# Nanobody mutations against a Streblomastix strix protein

The target is the Replication factor C C-terminal domain-containing protein from Streblomastix strix.

Target sequence: MNQYVSQPDPVIAQRIATFYSLAASQGRINSNAVIDICAQNGVGCTSDVARQILSTAAGAEQKVTQEKFVYHVGLYISKNIKR

Starting nanobody, numbered sequentially rather than by an antibody scheme: EVQLQASGGGLVQAGGSLRLSCAASRSISNLARTGWYRQAPGKQRELVASIRLFGSTNYPDSVKGRFAISRDNAENTVYLQMNSLKPEDTAVYYCNTQDFSNRDFWGQGTQVTVSS

The predicted pose of the binder on its target:
């Protein structure tokens, strides 16, 4: 796993963007969404890790935009995917 | 908002099978989890089967190998196939779904009675 990955894999990013469009409601999206999209990509993700990713993606805004969700979740998946 | 209609309960002899259906009033293709719970008289409601959006399933040991949950997104329906039924499976069965925004939705129960 390359810990210096600074951007998500484009294929993974597109999957996450498509999923966000289905799952999110006005920027509200919960930890189950993170857990499920991680699992879809072969990456385990605990509830605590998922909540941390969402907290980071929301920052001070209390909502998670598609761009931030894709970046933060995608980066996590890309760093943790095993080959 | 999702309204759920559970059906397919009834009386069956031990060793028999039943298939429960849970029809949703809206698309289920964006729901995080859908599952079946049961409650026997004097007992707490317990999970029987769940299916996540991408298809992974979860069962308690008491039903594993006998029950199978499935989902039909085109029909907005979730099914519970119950095989090798035992008297201890007698309960009211409820379907439940959760979206990705922490909202839960519950259907009315359907009675399953397994006679010896």
């Amino acid at each position: 796993m390359n810990q210096y990955v600074s951007q998500p894999d484009p294929v993974i990013a597109q999957r996450i963007a498509t999923f966000y469009s289905l799952a999110a409601s006005q920027g509200r999206i919960n930890s189950n969404a993170v857990i499920d999209i991680c699992a879809q990509n072969g990456v385990g993700c605990t509830s605590d890790v998922a909540r941390q990713i969402l907290s980071t993606a929301a920052g001070a805004e209390q909502k998670v935009t598609q761009e931030k969700f894709v970046y933060h979740v995608g980066l996590y998946i890309s760093k943790n995917i095993k080959r | 908002e999702v309204q759920l209609q559970a059906s397919g309960g009834g009386l069956v002899q031990a060793g028999g099978s039943l298939r429960l259906s849970c029809a949703a009033s809206r698309s289920i293709s964006n729901l995080a989890r859908t599952g079946w719970y049961r409650q026997a008289p004097g007992k707490q409601r317990e999970l029987v089967a769940s299916i996540r959006l991408f298809g992974s399933t979860n069962y308690p040991d008491s039903v594993k190998g006998r029950f199978a949950i499935s989902r039909d997104n085109a029909e907005n329906t979730v099914y519970l196939q119950m095989n090798s039924l035992k008297p201890e499976d007698t309960a009211v069965y409820y379907c439940n779904t959760q979206d990705f925004s922490n909202r839960d939705f519950w259907g009315q129960g359907t009675q399953v009675t397994v006679s010896s």

All structures, and all gains, losses and neutral effects, are computed estimates rather than measurements.

## Step 1. Position 102

With lysine in place of Asn102 in the binder's CDR3, predicted binding is sharply reduced. Asn102 packs against and hydrogen-bonds to Asn30 in a target loop, whereas the mutant has no reliable pose. A long, charged side chain probably cannot reproduce this close polar pairing. The starting sequence remains the working design.

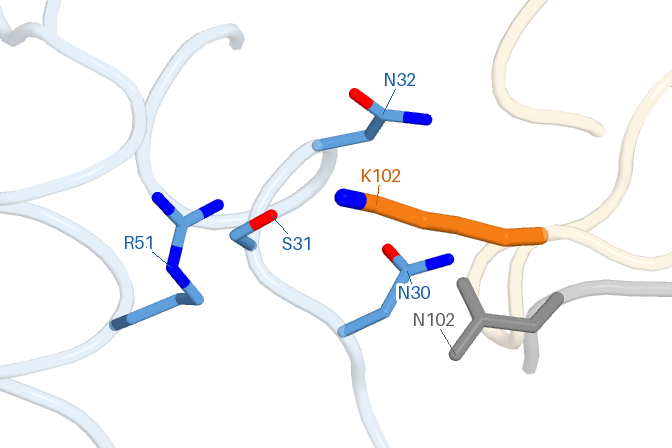
Lysine in place of Asn102, overlaid on the earlier pose near target Asn30 and Asn32, with the old side chain gray, the new one orange and target residues blue. Only one of the repeated predictions is pictured each time, with dashes for its possible hydrogen bonds; a bond that most other predictions lack is treated as absent in the text.

## Step 2. Positions 52 and 56

Methionine in place of Arg52 and threonine in place of Ser56, both in CDR2, are together strongly disfavored by the calculation. Arg52 forms a salt bridge with the target's helical Asp36, while Ser56 has no steady partner. The double mutant cannot be placed with confidence, and both mutations are dropped.

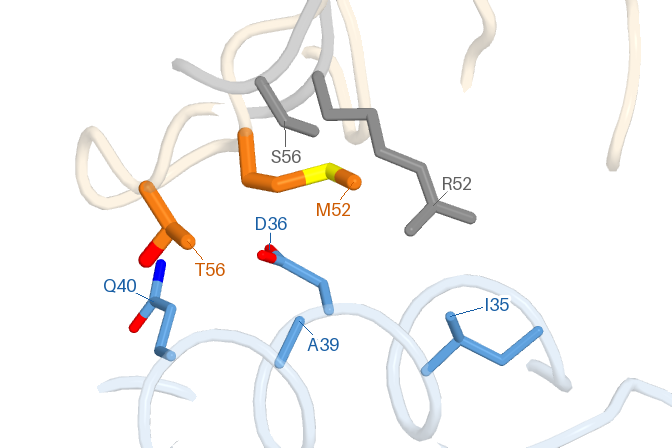
Methionine in place of Arg52 and threonine in place of Ser56, with target Ile35, Asp36, Ala39 and Gln40.

## Step 3. Position 52

Methionine in place of Arg52, on its own, is predicted to weaken binding greatly. No dependable pose emerges, so this mutation is enough to account for step 2. With the rest of CDR2 as it stands, the salt bridge to target Asp36 appears to be an important anchor. Arg52 stays.

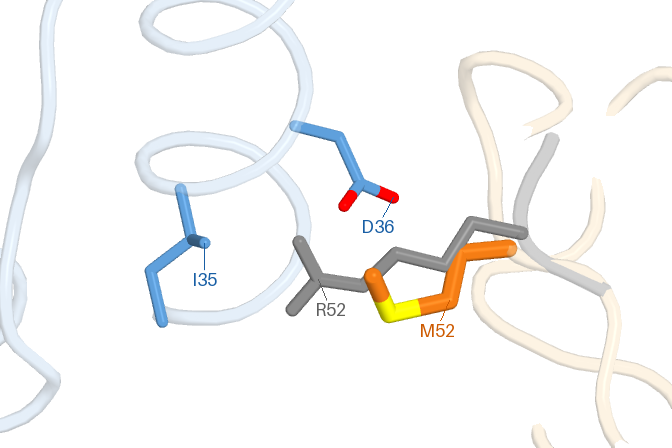
Methionine in place of Arg52, overlaid on the earlier pose beside target Ile35 and Asp36.

## Step 4. Position 32

Serine in place of the binder's Ala32, in CDR1, leaves predicted binding essentially unchanged. Both side chains only graze target Asn32 and Asp36, and the added hydroxyl finds no steady partner. The working design keeps alanine.

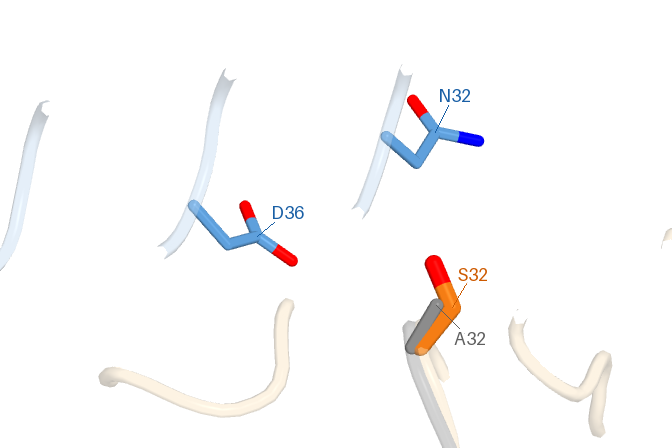
Serine in place of binder Ala32, with target Asn32 and Asp36.

## Step 5. Position 99

With isoleucine in place of Asp99 in CDR3, the modelled interface deteriorates severely. Asp99 hydrogen-bonds to target Asn30 through its backbone, and the mutant's pose is uncertain. Isoleucine has the same backbone groups, so the contacts do not explain the loss; a change in loop shape is one possibility. Asp99 is retained.

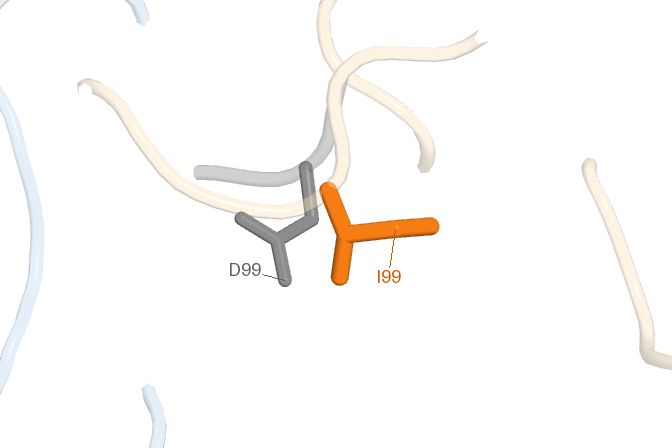
Isoleucine in place of Asp99, overlaid on the earlier pose, with no target residue close enough to be drawn.

## Step 6. Positions 52 and 54

Methionine in place of Arg52, combined with leucine in place of Phe54, is expected to enhance affinity. Met52 trades the salt bridge for packing against target Asn32, Ile35 and Asp36. Leu54 keeps the phenylalanine's contacts with target Phe19, Asp36 and Gln40, adds Ile37, and makes backbone hydrogen bonds to Asp36 and Gln40. Binder Leu53 also gains a backbone hydrogen bond to Asp36, and Ser56 bonds to Gln40. In CDR3, Phe100 loses some hydrogen bonding to target Asn30 and its packing on Asn32.

Compared with step 3, leucine at 54 makes Met52 acceptable, perhaps because the smaller side chain lets CDR2 settle against the helix. Leucine is not tested alone, and the pair enters the working design.

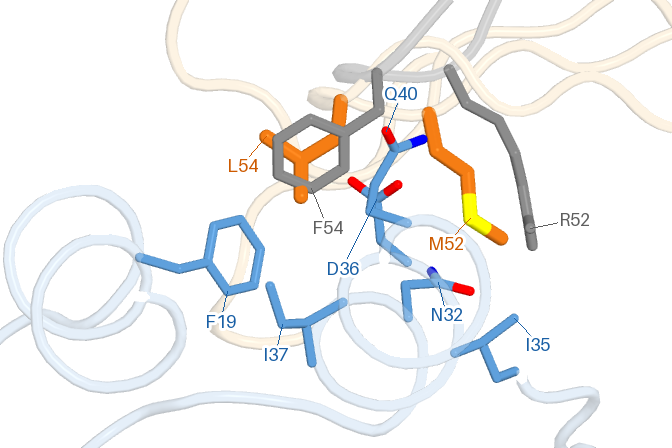
Leucine in place of Phe54 and methionine in place of Arg52, with target Phe19, Asn32, Ile35, Asp36, Ile37 and Gln40.

## Step 7. Position 100

Leucine in place of Phe100 in CDR3 greatly reduces predicted binding. Phe100 covers target Phe19, Ala23 and Ala33, and its backbone pairs with that of Asn30. The mutant yields no trustworthy pose, suggesting that leucine, although hydrophobic, has the wrong reach or shape for this patch. Phenylalanine stays.

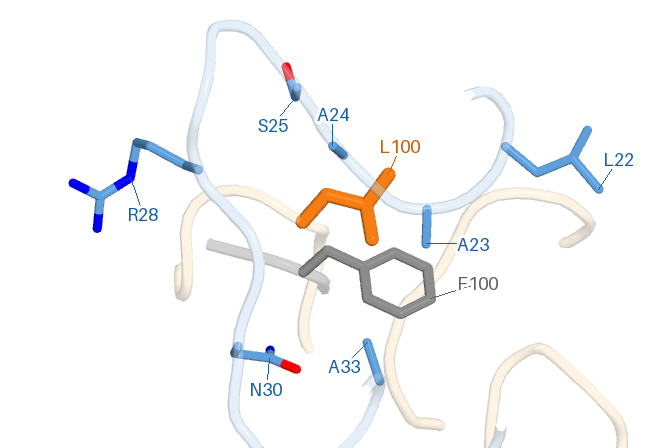
Leucine in place of Phe100, with target residues including Leu22, Ala23, Asn30 and Ala33.

## Step 8. Position 54

The calculation strongly disfavors isoleucine in place of Leu54. Leucine fits among target Phe19, Asp36, Ile37 and Gln40, but its isomer gives no confident placement. Isoleucine branches next to the backbone, which may disturb the packing or the backbone hydrogen bonds to Asp36 and Gln40. Leu54 is kept.

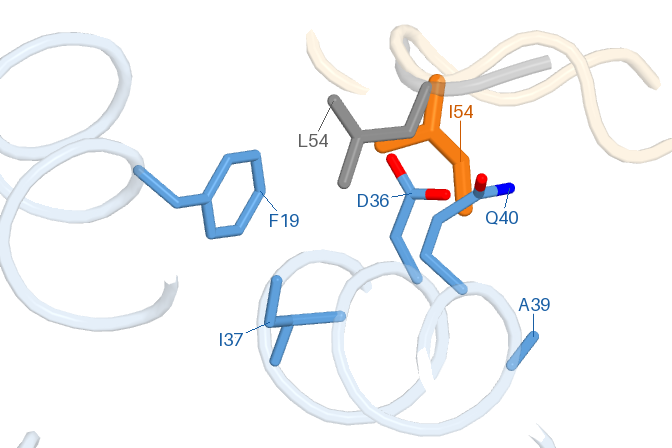
Isoleucine in place of Leu54, overlaid on the earlier pose near target Phe19, Asp36, Ile37 and Gln40.

## Step 9. Position 56

With asparagine in place of Ser56, predicted binding is improved. Serine hydrogen-bonds to target Gln40, whereas asparagine bonds to both the side chain and backbone of Asp36 and packs against Ala39. This fuller engagement of the helix seems to outweigh the loss of backbone hydrogen bonds from binder Leu54 to Gln40 and from Phe100 to target Asn30. Asn56 is carried forward.

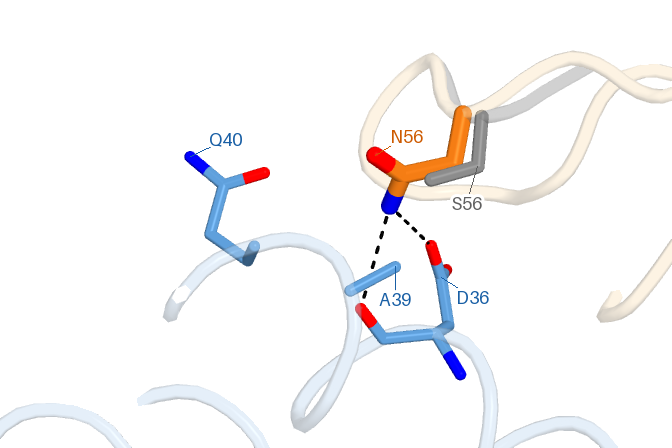
Asparagine in place of Ser56, with target Asp36, Ala39 and Gln40.

## Step 10. Position 100

Methionine in place of Phe100 has little effect on predicted binding. It keeps the contacts with target Ala23 and Ala33 and exchanges Phe19 for Ile29. Binder Leu53 gains packing on Ala23 and Gln98 a hydrogen bond to target Asn30, while Asn56 loses contact with Ala39. A long, flexible side chain may span this patch in a way leucine cannot. With no clear gain, Phe100 remains.

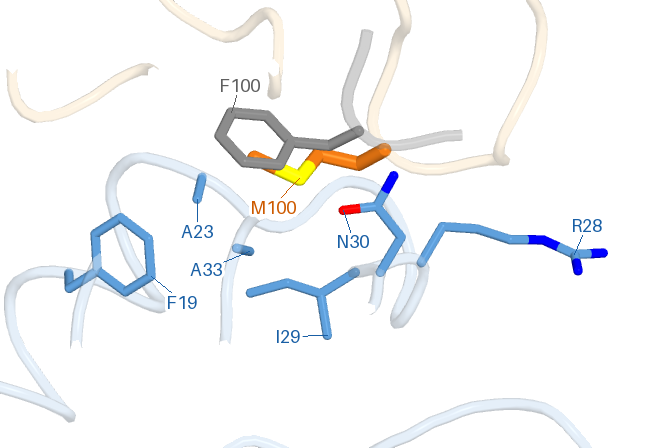
Methionine in place of Phe100, with target residues including Phe19, Ala23, Ile29 and Ala33.

## Step 11. Position 101

Aspartate in place of Ser101 in CDR3 is predicted to weaken binding. Serine only brushes target Arg28 and Asn30, whereas aspartate packs against Arg28 and forms a salt bridge with it. These contacts do not explain the decline, though an exposed ion pair may not repay the cost of displacing water. The mutation is dropped.

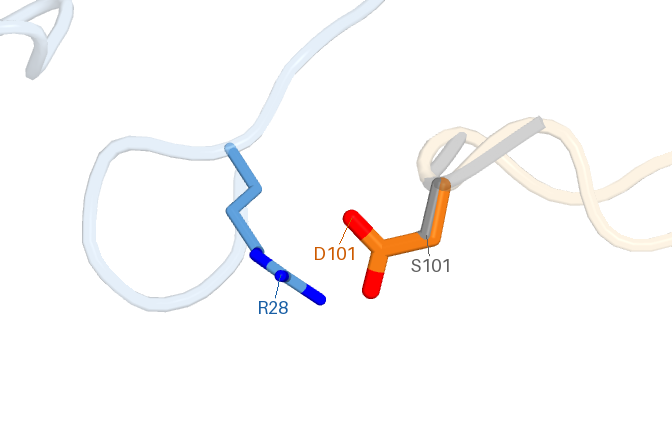
Aspartate in place of Ser101, with target Arg28.

## Step 12. Position 54

Tyrosine in place of Leu54 causes the modelled interface to deteriorate sharply. Leucine's packing and its backbone hydrogen bond to target Asp36 give way to an uncertain pose. The ring may be too bulky for the space by target Phe19 and Ile37 in this arrangement of CDR2. Leucine stays.

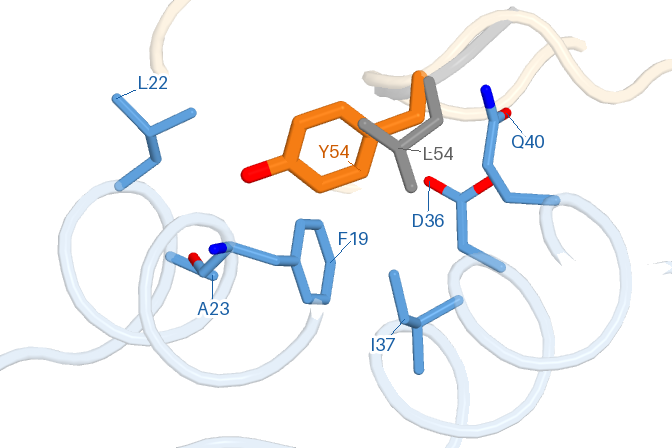
Tyrosine in place of Leu54, overlaid on the earlier pose near target Phe19, Asp36, Ile37 and Gln40.

## Step 13. Positions 52 and 54

Arginine in place of Met52 and phenylalanine in place of Leu54, reversing step 6, are expected to reduce affinity substantially. Arg52 regains its salt bridge to target Asp36 and hydrogen-bonds to Asn32. Binder Phe100 recovers its contacts with target Asn30 and Asn32, and Ser101 bonds to the backbone of Arg28. However, the packing on target Ile35 and Ile37 disappears, as do the hydrogen bonds to Asp36 from binder positions 53, 54 and 56.

The close fit of CDR2 thus appears to be worth more than the salt bridge. Met52 and Leu54 are retained.

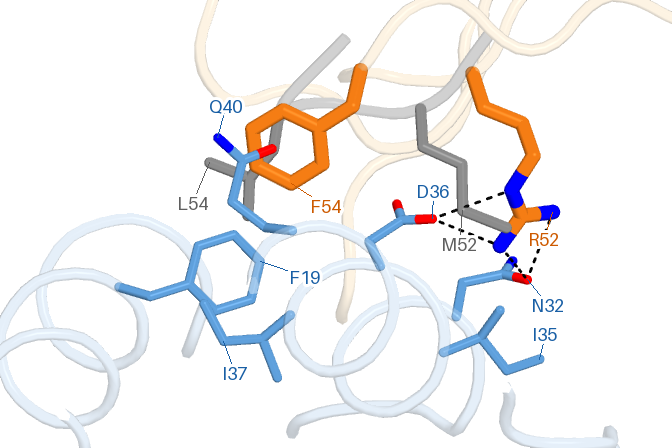
Phenylalanine in place of Leu54 and arginine in place of Met52, with target Phe19, Asn32, Ile35, Asp36, Ile37 and Gln40.

## Step 14. Position 54

With histidine in place of Leu54, predicted binding falls steeply. No reliable pose replaces leucine's fit against target Phe19 and Ile37. Alongside Met52, histidine, tyrosine, phenylalanine and isoleucine all fare poorly, which points to a need for leucine's particular shape. The working design is unchanged.

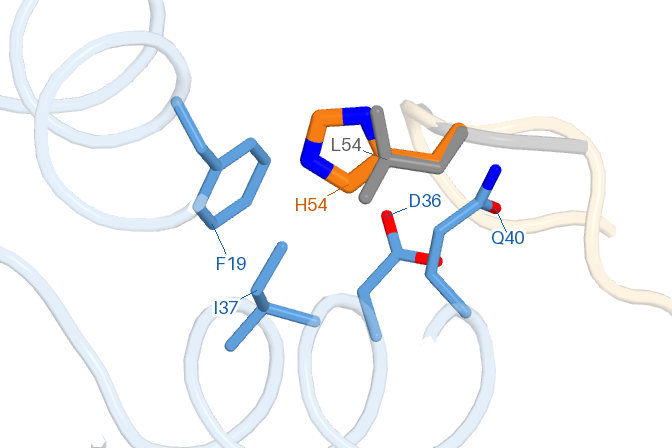
Histidine in place of Leu54, overlaid on the earlier pose near target Phe19, Asp36, Ile37 and Gln40.

## Step 15. Position 53

Phenylalanine in place of Leu53 in CDR2 is favored by the calculation. It preserves the packing on target Phe19 and the backbone hydrogen bond to Asp36, and also reaches Leu22. The larger ring probably buries more of this hydrophobic helical surface without displacing the loop. Phe53 joins the working design.

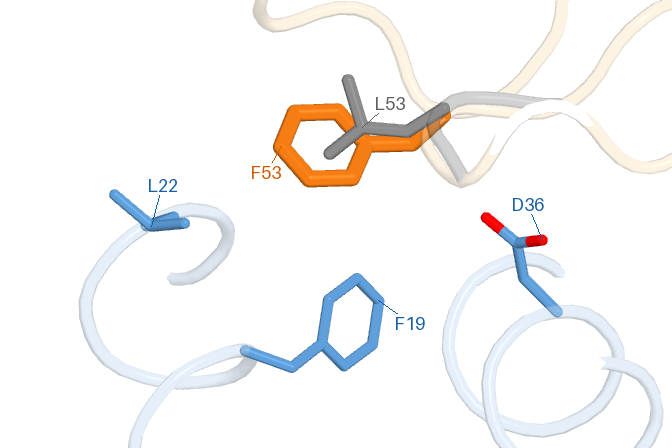
Phenylalanine in place of Leu53, with target Phe19, Leu22 and Asp36.

## Step 16. Position 100

Leucine in place of Phe100, now alongside Phe53 and Asn56, is again predicted to weaken binding greatly. The packing on target Phe19, Ala23 and Ala33 gives way to an unresolved pose, so the newer CDR2 residues do not compensate. Phe100 is kept.

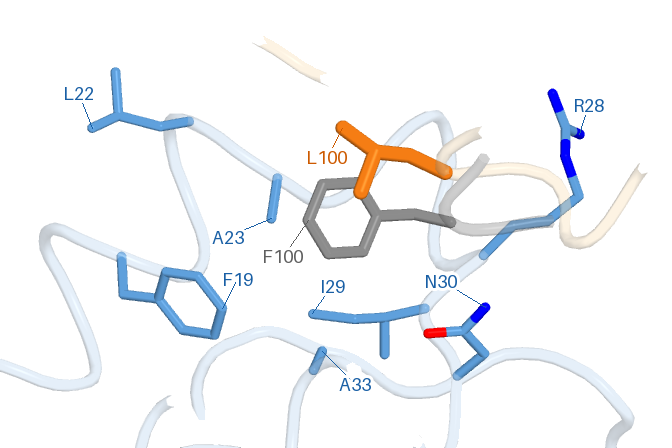
Leucine in place of Phe100, overlaid on the earlier pose near target Phe19, Ala23, Ile29 and Ala33.

## Step 17. Position 56

Leucine in place of Asn56 is expected to reduce affinity. It still packs against target Ala39 but cannot make asparagine's hydrogen bonds to Asp36, suggesting that this position needs a polar group. Asn56 stays.

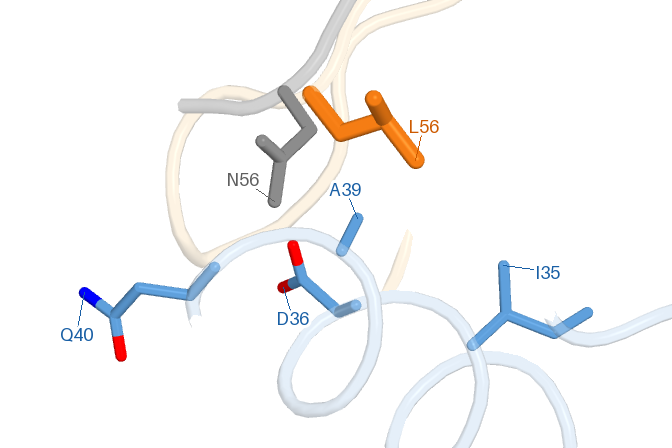
Leucine in place of Asn56, with target Ile35, Asp36, Ala39 and Gln40.

## Step 18. Position 32

Tyrosine in place of the binder's Ala32 is strongly disfavored by the calculation. Alanine makes only glancing contact with target Asn30, Asn32 and Asp36, yet the mutant cannot be positioned reliably. Since serine is tolerated, the likely limit is space. Alanine is retained.

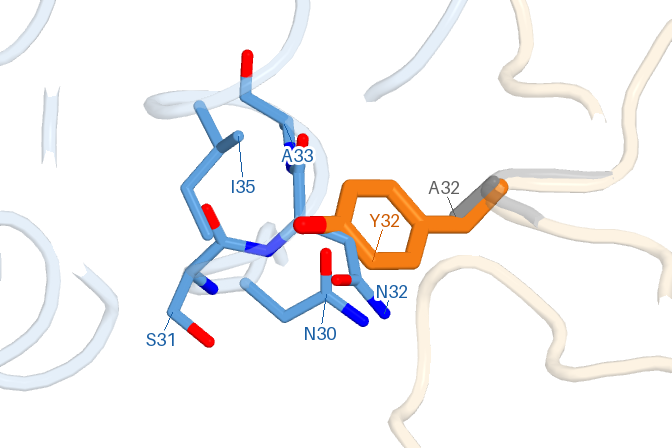
Tyrosine in place of binder Ala32, overlaid on the earlier pose near target Asn30, Asn32, Ala33 and Ile35.

## Step 19. Position 56

With threonine in place of Asn56, the modelled interface improves. Threonine gives up the bond to the backbone of target Asp36, but still hydrogen-bonds to that residue, keeps the packing on Ala39 and adds a bond to Gln40. Binder Leu54 also recovers its backbone hydrogen bond to Gln40. A compact side chain with both a hydroxyl and a methyl group seems to suit this partly polar site. Its poor showing in step 2 probably reflects the accompanying Met52–Phe54 combination. Thr56 is adopted.

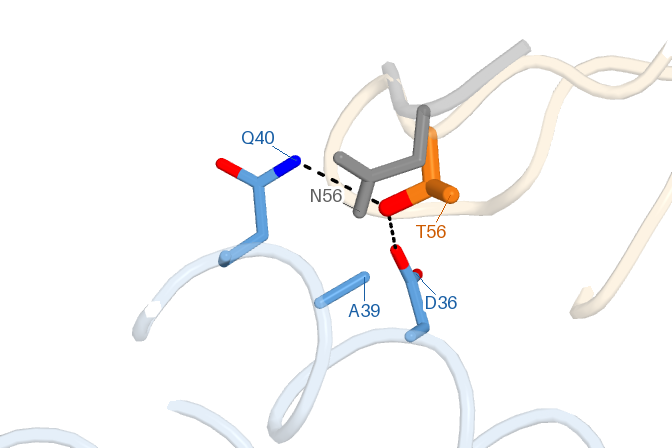
Threonine in place of Asn56, with target Asp36, Ala39 and Gln40.

## What the predictions favor for this target

The best design differs from the start at Met52, Phe53, Leu54 and Thr56, all in CDR2. Its interface is modelled with confidence, and its predicted binding is greatly improved.

Final sequence: EVQLQASGGGLVQAGGSLRLSCAASRSISNLARTGWYRQAPGKQRELVASIMFLGTTNYPDSVKGRFAISRDNAENTVYLQMNSLKPEDTAVYYCNTQDFSNRDFWGQGTQVTVSS

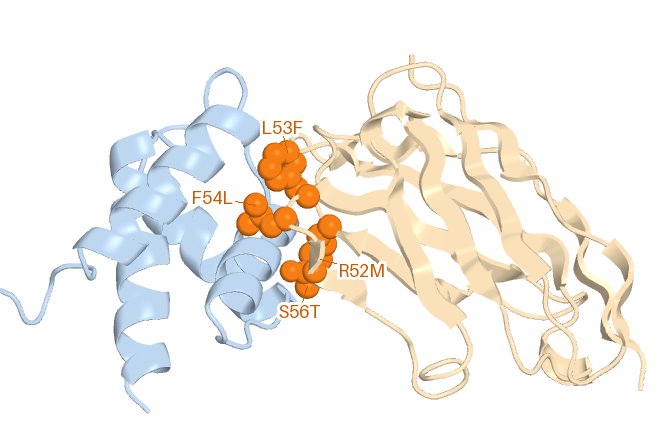
The final complex, with the target pale blue, the binder pale orange and the side chains that differ from the start as orange spheres.

Against the target helices, the predictions favor close hydrophobic packing supported by hydrogen bonds to Asp36 and Gln40. Binder Met52 lies along target Ile35 and is favored only together with Leu54, which fits against Phe19 and Ile37. Position 53 benefits from an aromatic ring that spans target Phe19 and Leu22. Position 56 prefers a small polar side chain that also packs on Ala39, with threonine the best tested.

In CDR3, position 100 needs phenylalanine or methionine over target Ala23, Ile29 and Ala33. Binder Asp99 and Asn102 hydrogen-bond to target Asn30 and are best preserved. Binder Gln98 and Ser101 add polar links to target Asn32 and Arg28, respectively.

The calculations argue against bulk at binder position 32, isoleucine or rings at 54 alongside Met52, leucine at 56 or 100, isoleucine at 99, aspartate at 101 and lysine at 102. A salt bridge does not guarantee better predicted binding here, and neighboring CDR2 mutations are best judged in combination.